# Side-chain swaps in a minibinder against a bacterial DUF885 protein

The target is a bacterial DUF885 domain-containing protein.

Target sequence: MIDEGFGGAAPNAKPSEDEIQRAAKYRMVQAQAAMLRLCRLCVSIKMHTQGMSVEDATKFFQENCFMEEKPARAEAMRGTFDLAYGNYSLGKLEILKLRADYQAQEGDKFSLKKFHDELLNHGMLPIRLLREVMLKDKAKWDEVL

Starting minibinder sequence: MSEESEEEDAIHAVFASFFEDILEAMKSSKDPDELDRLAIQGDELVEVYEEFVEDVEEEEEES

Structure prediction before any mutation:
Amino acid sequence: MIDEGFGGAAPNAKPSEDEIQRAAKYRMVQAQAAMLRLCRLCVSIKMHTQGMSVEDATKFFQENCFMEEKPARAEAMRGTFDLAYGNYSLGKLEILKLRADYQAQEGDKFSLKKFHDELLNHGMLPIRLLREVMLKDKAKWDEVL
Amino acid sequence: MSEESEEEDAIHAVFASFFEDILEAMKSSKDPDELDRLAIQGDELVEVYEEFVEDVEEEEEES
């Protein structure tokens, strides 16, 4: 009774089948976390350089990282917005966010040249102040990321 | 799109292909030791990729 696998320990005891299965499960969870990092990098690259849609990114997470549809869609949507997604630098992401908000504001009038000219006209302002001078919608001024 | 931007996108795509190769190997493996090795290989590749991204961003800031 005492040494039948639930309470006692013997000298030089081998791990039980439960202990072996728990260890394998933890290593699998660690491997899945590594796979998720790789999935995020792939999706980040494909969305930003190859035009991958949120729909296709959702399928990518489901097929390559074994995620259910709803969590996979949440990851895909993070890829369009999240600062740390895909290991981009903070300063670049702040500029990309400003460009996206400026493009949404300008619509058909947007041009990359005009965006760069506006940045240069205002000089070396902190990003938050650039948002105040370039964006009309006050709700967007504090959304630096 | 400029030729430099297209070359940069091509380099990003090469890294994505490498990451996908590792993902496919990890999807097919049931060996915990192999999965650990693949995860390490992936982490090393991510470090190389992050250096490339950092170098590109420095060039954009200077231009």

Every structure here, and every verdict on whether a swap helps, harms or preserves binding, is computed rather than measured.

## Mutant 1: Lys27Asn

Lys27, in the binder's first helix, lies against target Asn64 and Phe66, and hydrogen-bonds to Asn64 and the backbone of Glu63. With asparagine in its place, the mutant ranks lower, so the starting design remains the parent sequence.

No reliable bound structure emerges. Asparagine can also form hydrogen bonds, but it may be too short to reach lysine's partners.

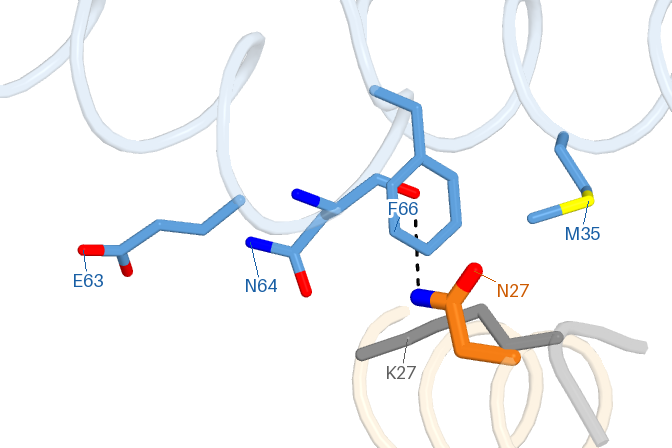
Lys27Asn near target Met35, Glu63, Asn64 and Phe66, with the old side chain in gray, the new one in orange and target residues in blue. The close-ups each come from a single predicted structure, whose polar contacts are dashed; the text follows the consensus of the predictions, so the two can differ.

## Mutant 2: Asp33Glu

This swap lengthens a second-helix side chain that forms a salt bridge with target Arg27. Computed binding goes down, and Asp33 stays.

The mutant cannot be placed on the target with confidence. Since the charge is unchanged, the exact position of the carboxylate probably matters.

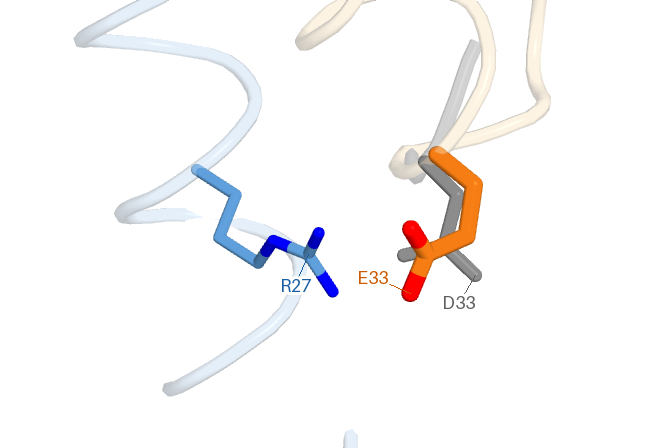
Asp33Glu beside target Arg27, with the mutant overlaid on the earlier pose.

## Mutant 3: Pro32Leu

Binder Pro32 sits at the start of the second helix, touching target Arg27. Leucine here ranks higher, and this mutant becomes the parent sequence.

The binder shifts, and Leu32 rests against target Ala24, Arg27 and Met28 while its backbone hydrogen-bonds to Arg27. The larger side chain likely covers a nonpolar patch that proline's compact ring cannot span.

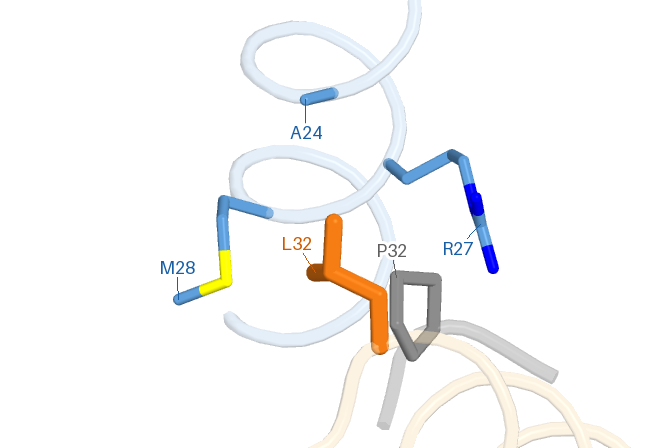
Pro32Leu with target Ala24, Arg27 and Met28.

## Mutant 4: Leu32Asn and Tyr49Phe

One swap makes binder position 32 polar where it meets target Ala24, Arg27 and Met28. The other removes the hydroxyl from second-helix Tyr49, which in the starting design touches target Leu41 and Ile45. Computed binding drops sharply, and neither is kept.

There is no trustworthy pose to inspect. An amide plausibly suits leucine's nonpolar patch poorly, but the lost hydroxyl could also contribute.

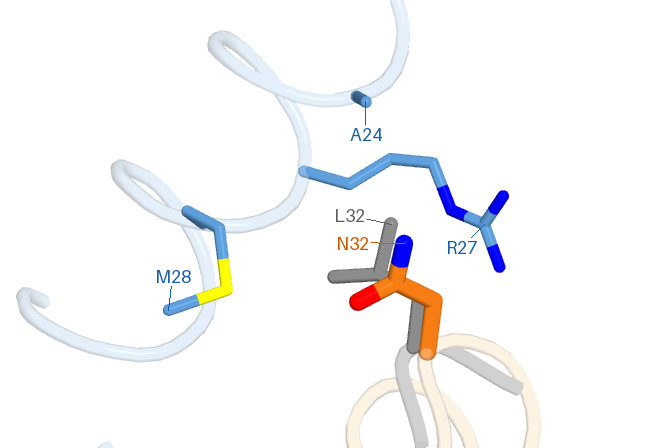
Leu32Asn overlaid on the earlier pose, near target Ala24, Arg27 and Met28.

## Mutant 5: Glu20Leu and Leu23Ile

Both swaps fall in the first helix. Glu20 forms a salt bridge with target Lys46 and touches Phe60, while binder Leu23 nestles among target Met35, Leu38, Cys39 and Phe60. The pair ranks lower and is dropped.

In a shifted pose, Leu20 keeps the Phe60 contact but has no charge to offer Lys46. Ile23 touches target Leu38, Cys39 and Asn64, leaving Met35 and Phe60. The missing salt bridge, isoleucine's branching near the backbone, or both may be responsible.

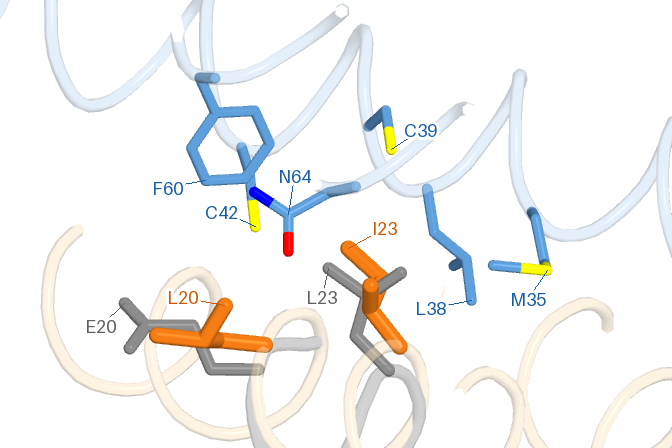
Glu20Leu and Leu23Ile among target Met35, Leu38, Cys39, Cys42, Phe60 and Asn64, with the old binder overlaid on the new pose.

## Mutant 6: Leu32Met

Methionine replaces the binder leucine that covers target Ala24, Arg27 and Met28. Computed binding goes down, so leucine remains.

The binder moves, and Met32 reaches Arg27 and Met28 but lacks the Ala24 contact and the backbone hydrogen bond. Binder Leu35 also parts from target Met28. Nonpolar character alone seems insufficient, and leucine's branched shape may fit better than a flexible chain.

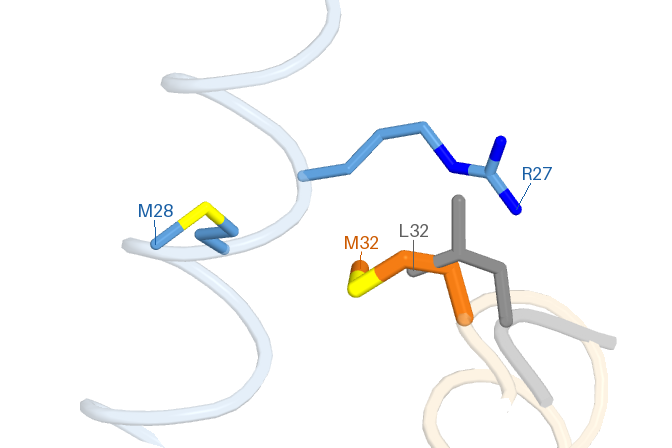
Leu32Met beside target Arg27 and Met28, with the old binder overlaid on the new pose.

## Mutant 7: Asp9Phe and Leu32Pro

First-helix Asp9, which touches target Thr49, becomes aromatic, and binder Leu32, on target Ala24, Arg27 and Met28, reverts to proline. This mutant ranks far below the parent sequence and is discarded.

With the binder repositioned, Phe9 meets target Tyr88 and Ser89. Pro32 retains only the backbone hydrogen bond to Arg27, and binder Leu35 loses target Met28. Undoing mutant 3 probably explains part of the decline, though phenylalanine's share is unknown.

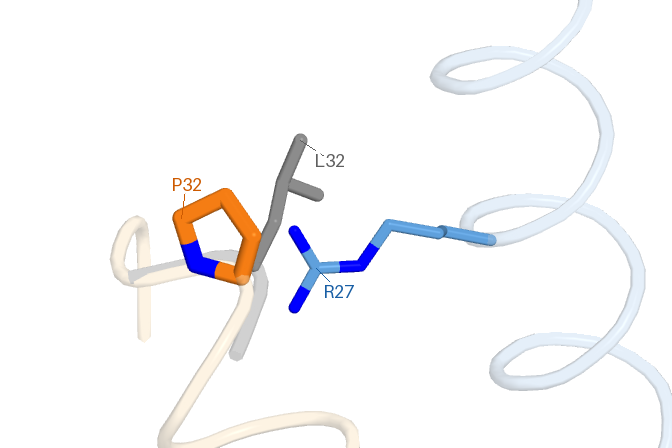
Leu32Pro beside target Arg27, with the old binder overlaid on the new pose.

## Mutant 8: Asp9Leu and Val46Ala

Binder Asp9, against target Thr49, now becomes leucine, while second-helix Val46, against target Leu41, shrinks to alanine. Computed binding goes up, and both swaps enter the parent sequence.

Leu9 still touches Thr49, and Ala46 only grazes target Leu41 and Tyr88. Elsewhere, binder Leu23 gains target Asn64, binder Lys27 gains target Met35, and binder Glu54 forms a salt bridge with target Lys92, although binder Phe19 loses target Cys42. Leucine may suit threonine's methyl group, or alanine may let the helices settle differently; the effects cannot be separated.

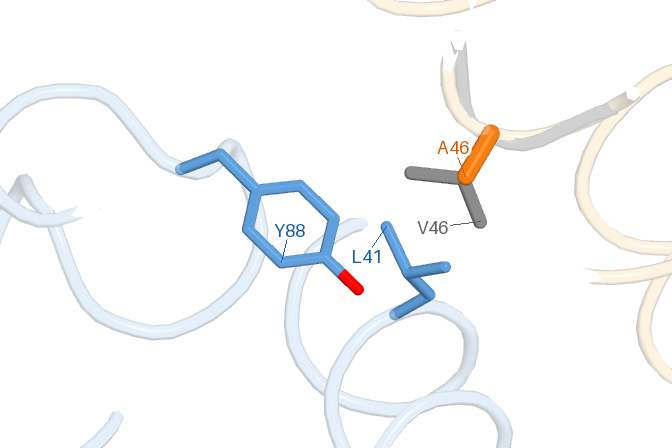
Val46Ala near target Leu41 and Tyr88, with the old binder overlaid on the new pose.

## Mutant 9: Glu54Ala

Second-helix Glu54 lies against target Lys92 and pairs with its charge. Trimming it to alanine leaves computed binding about level, and the parent sequence stands.

Ala54 makes no lasting target contact. The salt bridge apparently adds little, perhaps because water competes well for both charges.

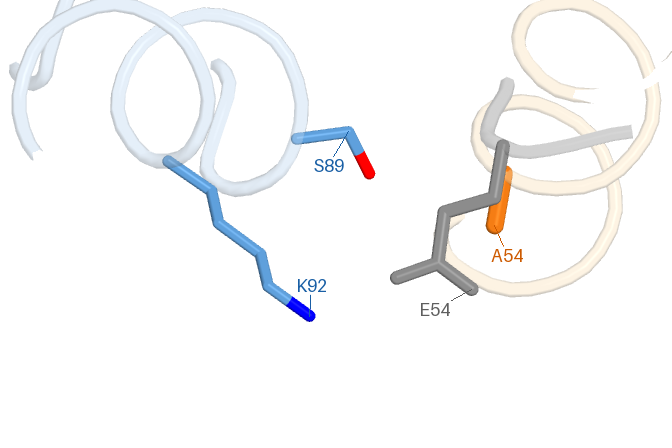
Glu54Ala near target Ser89 and Lys92.

## Mutant 10: Leu35Lys

Leu35, in the binder's second helix, rests on target Ala31. Lysine at this position ranks far lower and is not kept.

Lys35 still touches Ala31, but the binder shifts, separating its Glu50 from target Tyr88 and its Glu54 from target Lys92. Mutant 9 suggests that the latter loss is minor. A likelier cost is placing a charged group against a nonpolar surface.

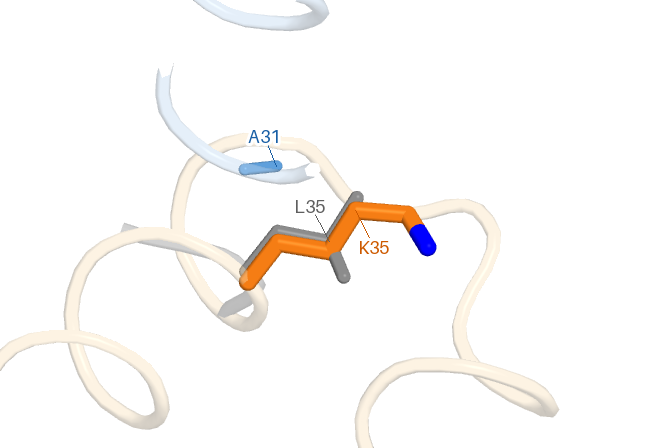
Leu35Lys beside target Ala31, with the old binder overlaid on the new pose.

## Mutant 11: Phe15Met and Glu47Lys

First-helix Phe15 only brushes target Ile45, and second-helix Glu47 has no consistent target partner. Swapping both leaves the ranking essentially unchanged, and neither is adopted.

The pose moves, but neither new residue engages the target steadily. That may be why even a charge reversal is tolerated.

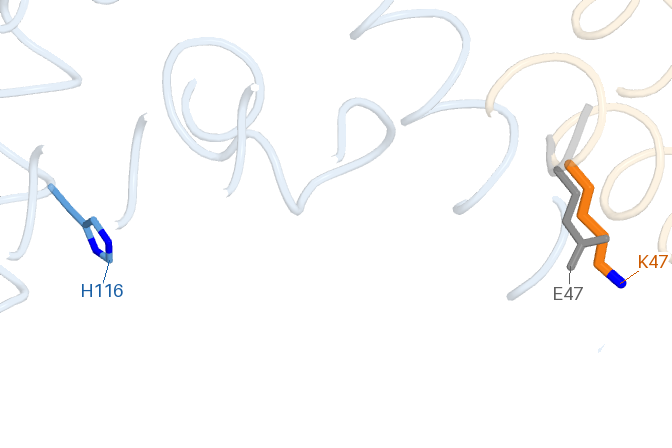
Glu47Lys with target His116.

## Mutant 12: Ser5Asp and Ala16Leu

In the first helix, Ser5 has no stable target contact, and Ala16 touches target Ile45. With aspartate and leucine in their places, the mutant ranks higher and becomes the parent sequence.

Leu16 spans target Cys42, Ile45 and Lys46 in a shifted pose, while Asp5 remains unengaged. Binder Glu20 stops packing against Lys46, and binder Glu54 loses its salt bridge. Leucine filling space left by alanine is the likeliest source of the gain, although that swap is not tested alone.

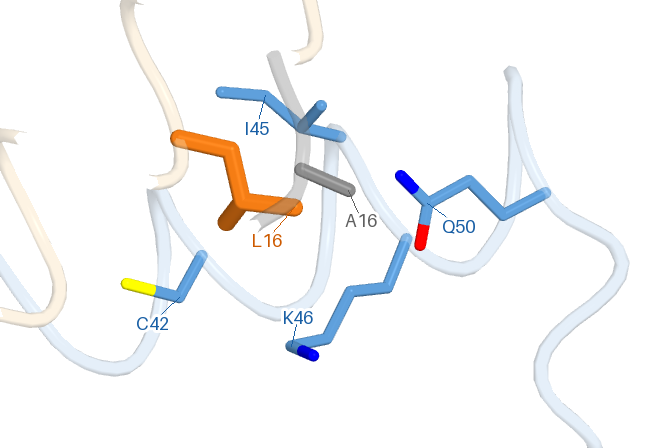
Ala16Leu among target Cys42, Ile45, Lys46 and Gln50.

## Mutant 13: Leu23Tyr and Val53Leu

Binder Leu23 is surrounded by target Met35, Leu38, Cys39, Phe60 and Asn64, whereas second-helix Val53 has no regular target contact. Enlarging both sends computed binding far down, so the parent sequence is retained.

Tyr23 hydrogen-bonds to the Asn64 backbone but loses Phe60. The binder shifts, and its Lys27 no longer packs against target Met35 or Asn64. New contacts from binder Tyr49 to target Leu41 and binder Glu50 to target Arg37 do not compensate. Tyrosine is probably too bulky here, though Val53Leu may contribute.

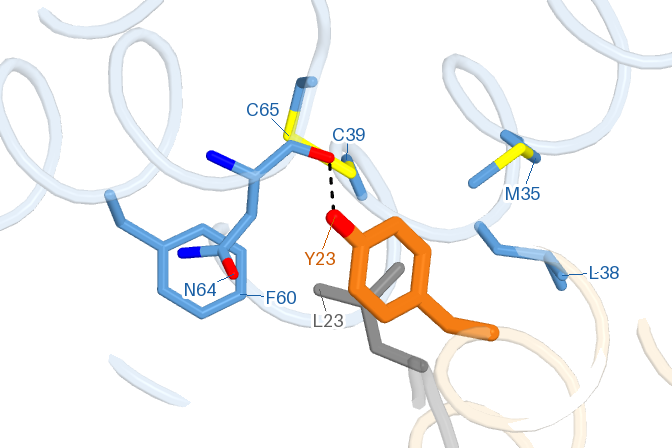
Leu23Tyr among target Met35, Leu38, Cys39, Phe60, Asn64 and Cys65.

## Mutant 14: Asp33Trp

A large aromatic side chain replaces the binder aspartate paired with target Arg27. The result ranks lower, and aspartate stays.

Trp33 lies against Arg27 without a salt bridge. In the altered pose, binder Tyr49 and Glu50 gain contacts, but binder Lys27 leaves target Met35, binder Leu35 leaves target Ala31, and Leu32 loses its backbone hydrogen bond. Together with mutant 2, this suggests that the site prefers a side chain both short and acidic.

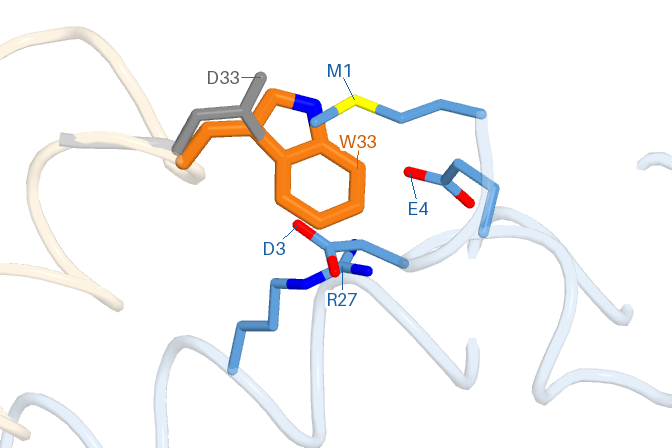
Asp33Trp near target Met1, Asp3, Glu4 and Arg27, with the old binder overlaid on the new pose.

## Mutant 15: Lys30Thr

Lys30 sits in the loop between the binder's helices, without a steady target partner. Computed binding holds roughly constant with threonine, and the swap is not carried forward.

Although the pose shifts, Thr30 is equally unengaged, which fits a position contributing little to the interface.

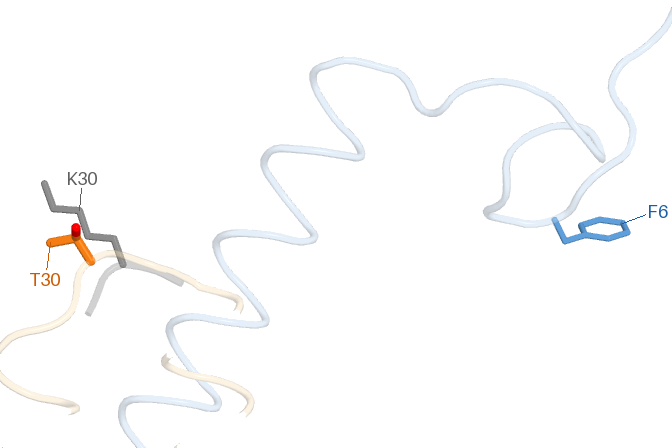
Lys30Thr with target Phe6.

## Mutant 16: Ile22Leu and Asp43Val

First-helix Ile22 touches target Leu38, and second-helix Asp43 forms a salt bridge with target Arg37. The double mutant ranks about even with the parent sequence, which stays.

Both new residues merely skim those partners. As the binder moves, its Asp5, Glu8 and His12 reach target Leu93, Ser89 and Leu90, respectively, while its His12, Lys27 and Leu35 leave target Thr49, Met35 and Ala31. Gains may offset losses, so the salt bridge is not necessarily dispensable.

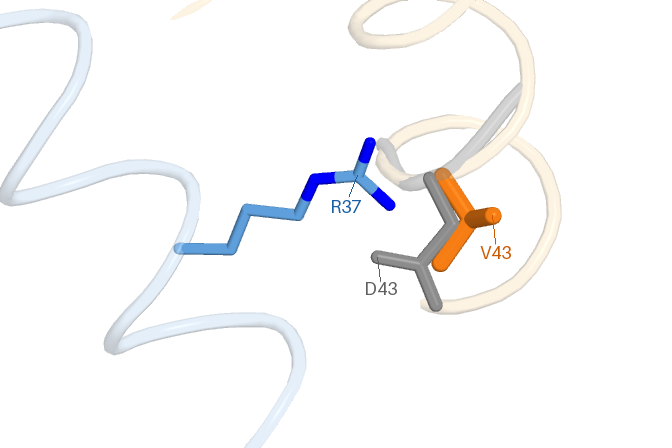
Asp43Val beside target Arg37, with the old binder overlaid on the new pose.

## Mutant 17: Glu51Ala and Glu61Asp

Neither of these second-helix glutamates contacts the target persistently. Neutralizing one and shortening the other makes little difference to computed binding, and the parent sequence keeps both glutamates.

The pose changes, but the replacements also find no partner, probably because they lie away from the target.

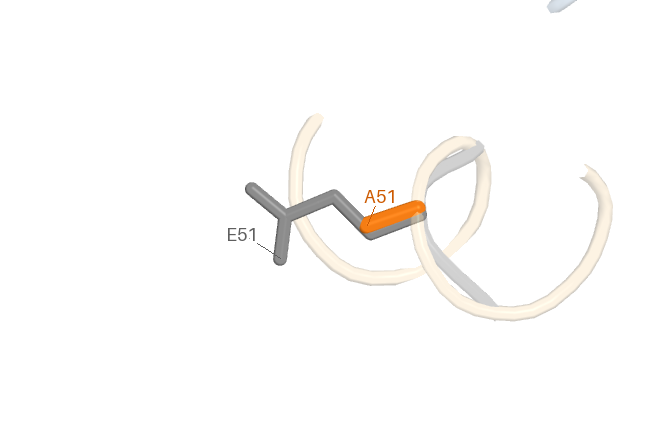
Glu51Ala with the old binder overlaid on the new pose and no target residue close enough to draw.

## Mutant 18: Asp31Ser

Binder Asp31, in the loop, has no lasting target contact. Serine ranks about the same and is not adopted.

Ser31 is also unengaged. The binder shifts, gaining contacts with target Arg37 and Leu41 while giving up some with Arg27, Ala31 and Met35. A similar rearrangement accompanies the lower rank of mutant 14, so these peripheral changes alone do not explain either outcome.

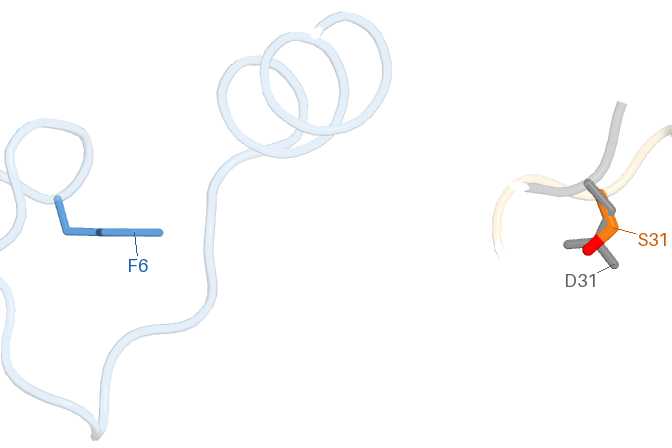
Asp31Ser with target Phe6.

## The final design

The best design overall is mutant 12, carrying Ser5Asp, Asp9Leu, Ala16Leu, Pro32Leu and Val46Ala. It ranks far above the starting design, and its interface is predicted with confidence.

Final sequence: MSEEDEEELAIHAVFLSFFEDILEAMKSSKDLDELDRLAIQGDELAEVYEEFVEDVEEEEEES

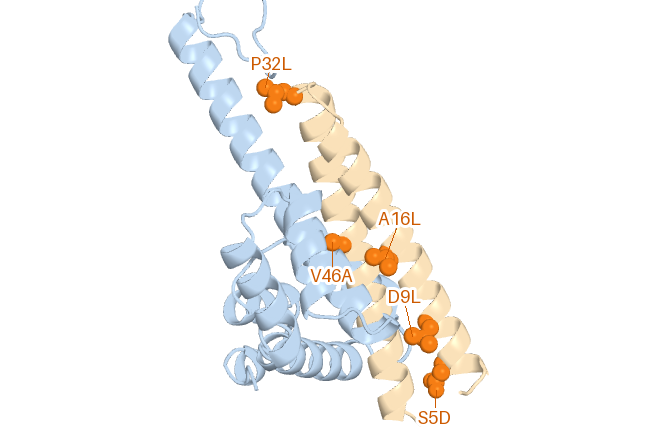
The final complex, with the target in pale blue, the binder in pale orange and side chains that differ from the start as orange spheres.

## What this target wants from a binder

The predictions favor a nonpolar face on the binder's first helix. Leu16, Phe19, Ile22, Leu23 and Met26 cover the target's helical surface from Ala31 to Lys46, and binder Leu9 and His12 extend the interface to target Thr49. Leucine appears well suited to positions 9, 16 and 23, though that evidence comes from paired swaps. On the second helix, single swaps support Leu32 against target Ala24, Arg27 and Met28, and Leu35 against target Met28 and Ala31.

Around this core, the predictions favor polar side chains of suitable reach: a short, acidic Asp33 for target Arg27 and a long Lys27 for target Asn64 and Phe66. Binder Glu20, Asp36 and Asp43 form further salt bridges, with target Lys46, Arg27 and Arg37 respectively, whose individual worth is untested.

The computed results argue against lysine at binder position 35, asparagine at 27, larger residues at 33, proline or methionine at 32, and probably asparagine at 32 or tyrosine at 23. Swaps at the loop positions tried, or at 15, 47, 51, 54 and 61, leave predicted binding about where it was.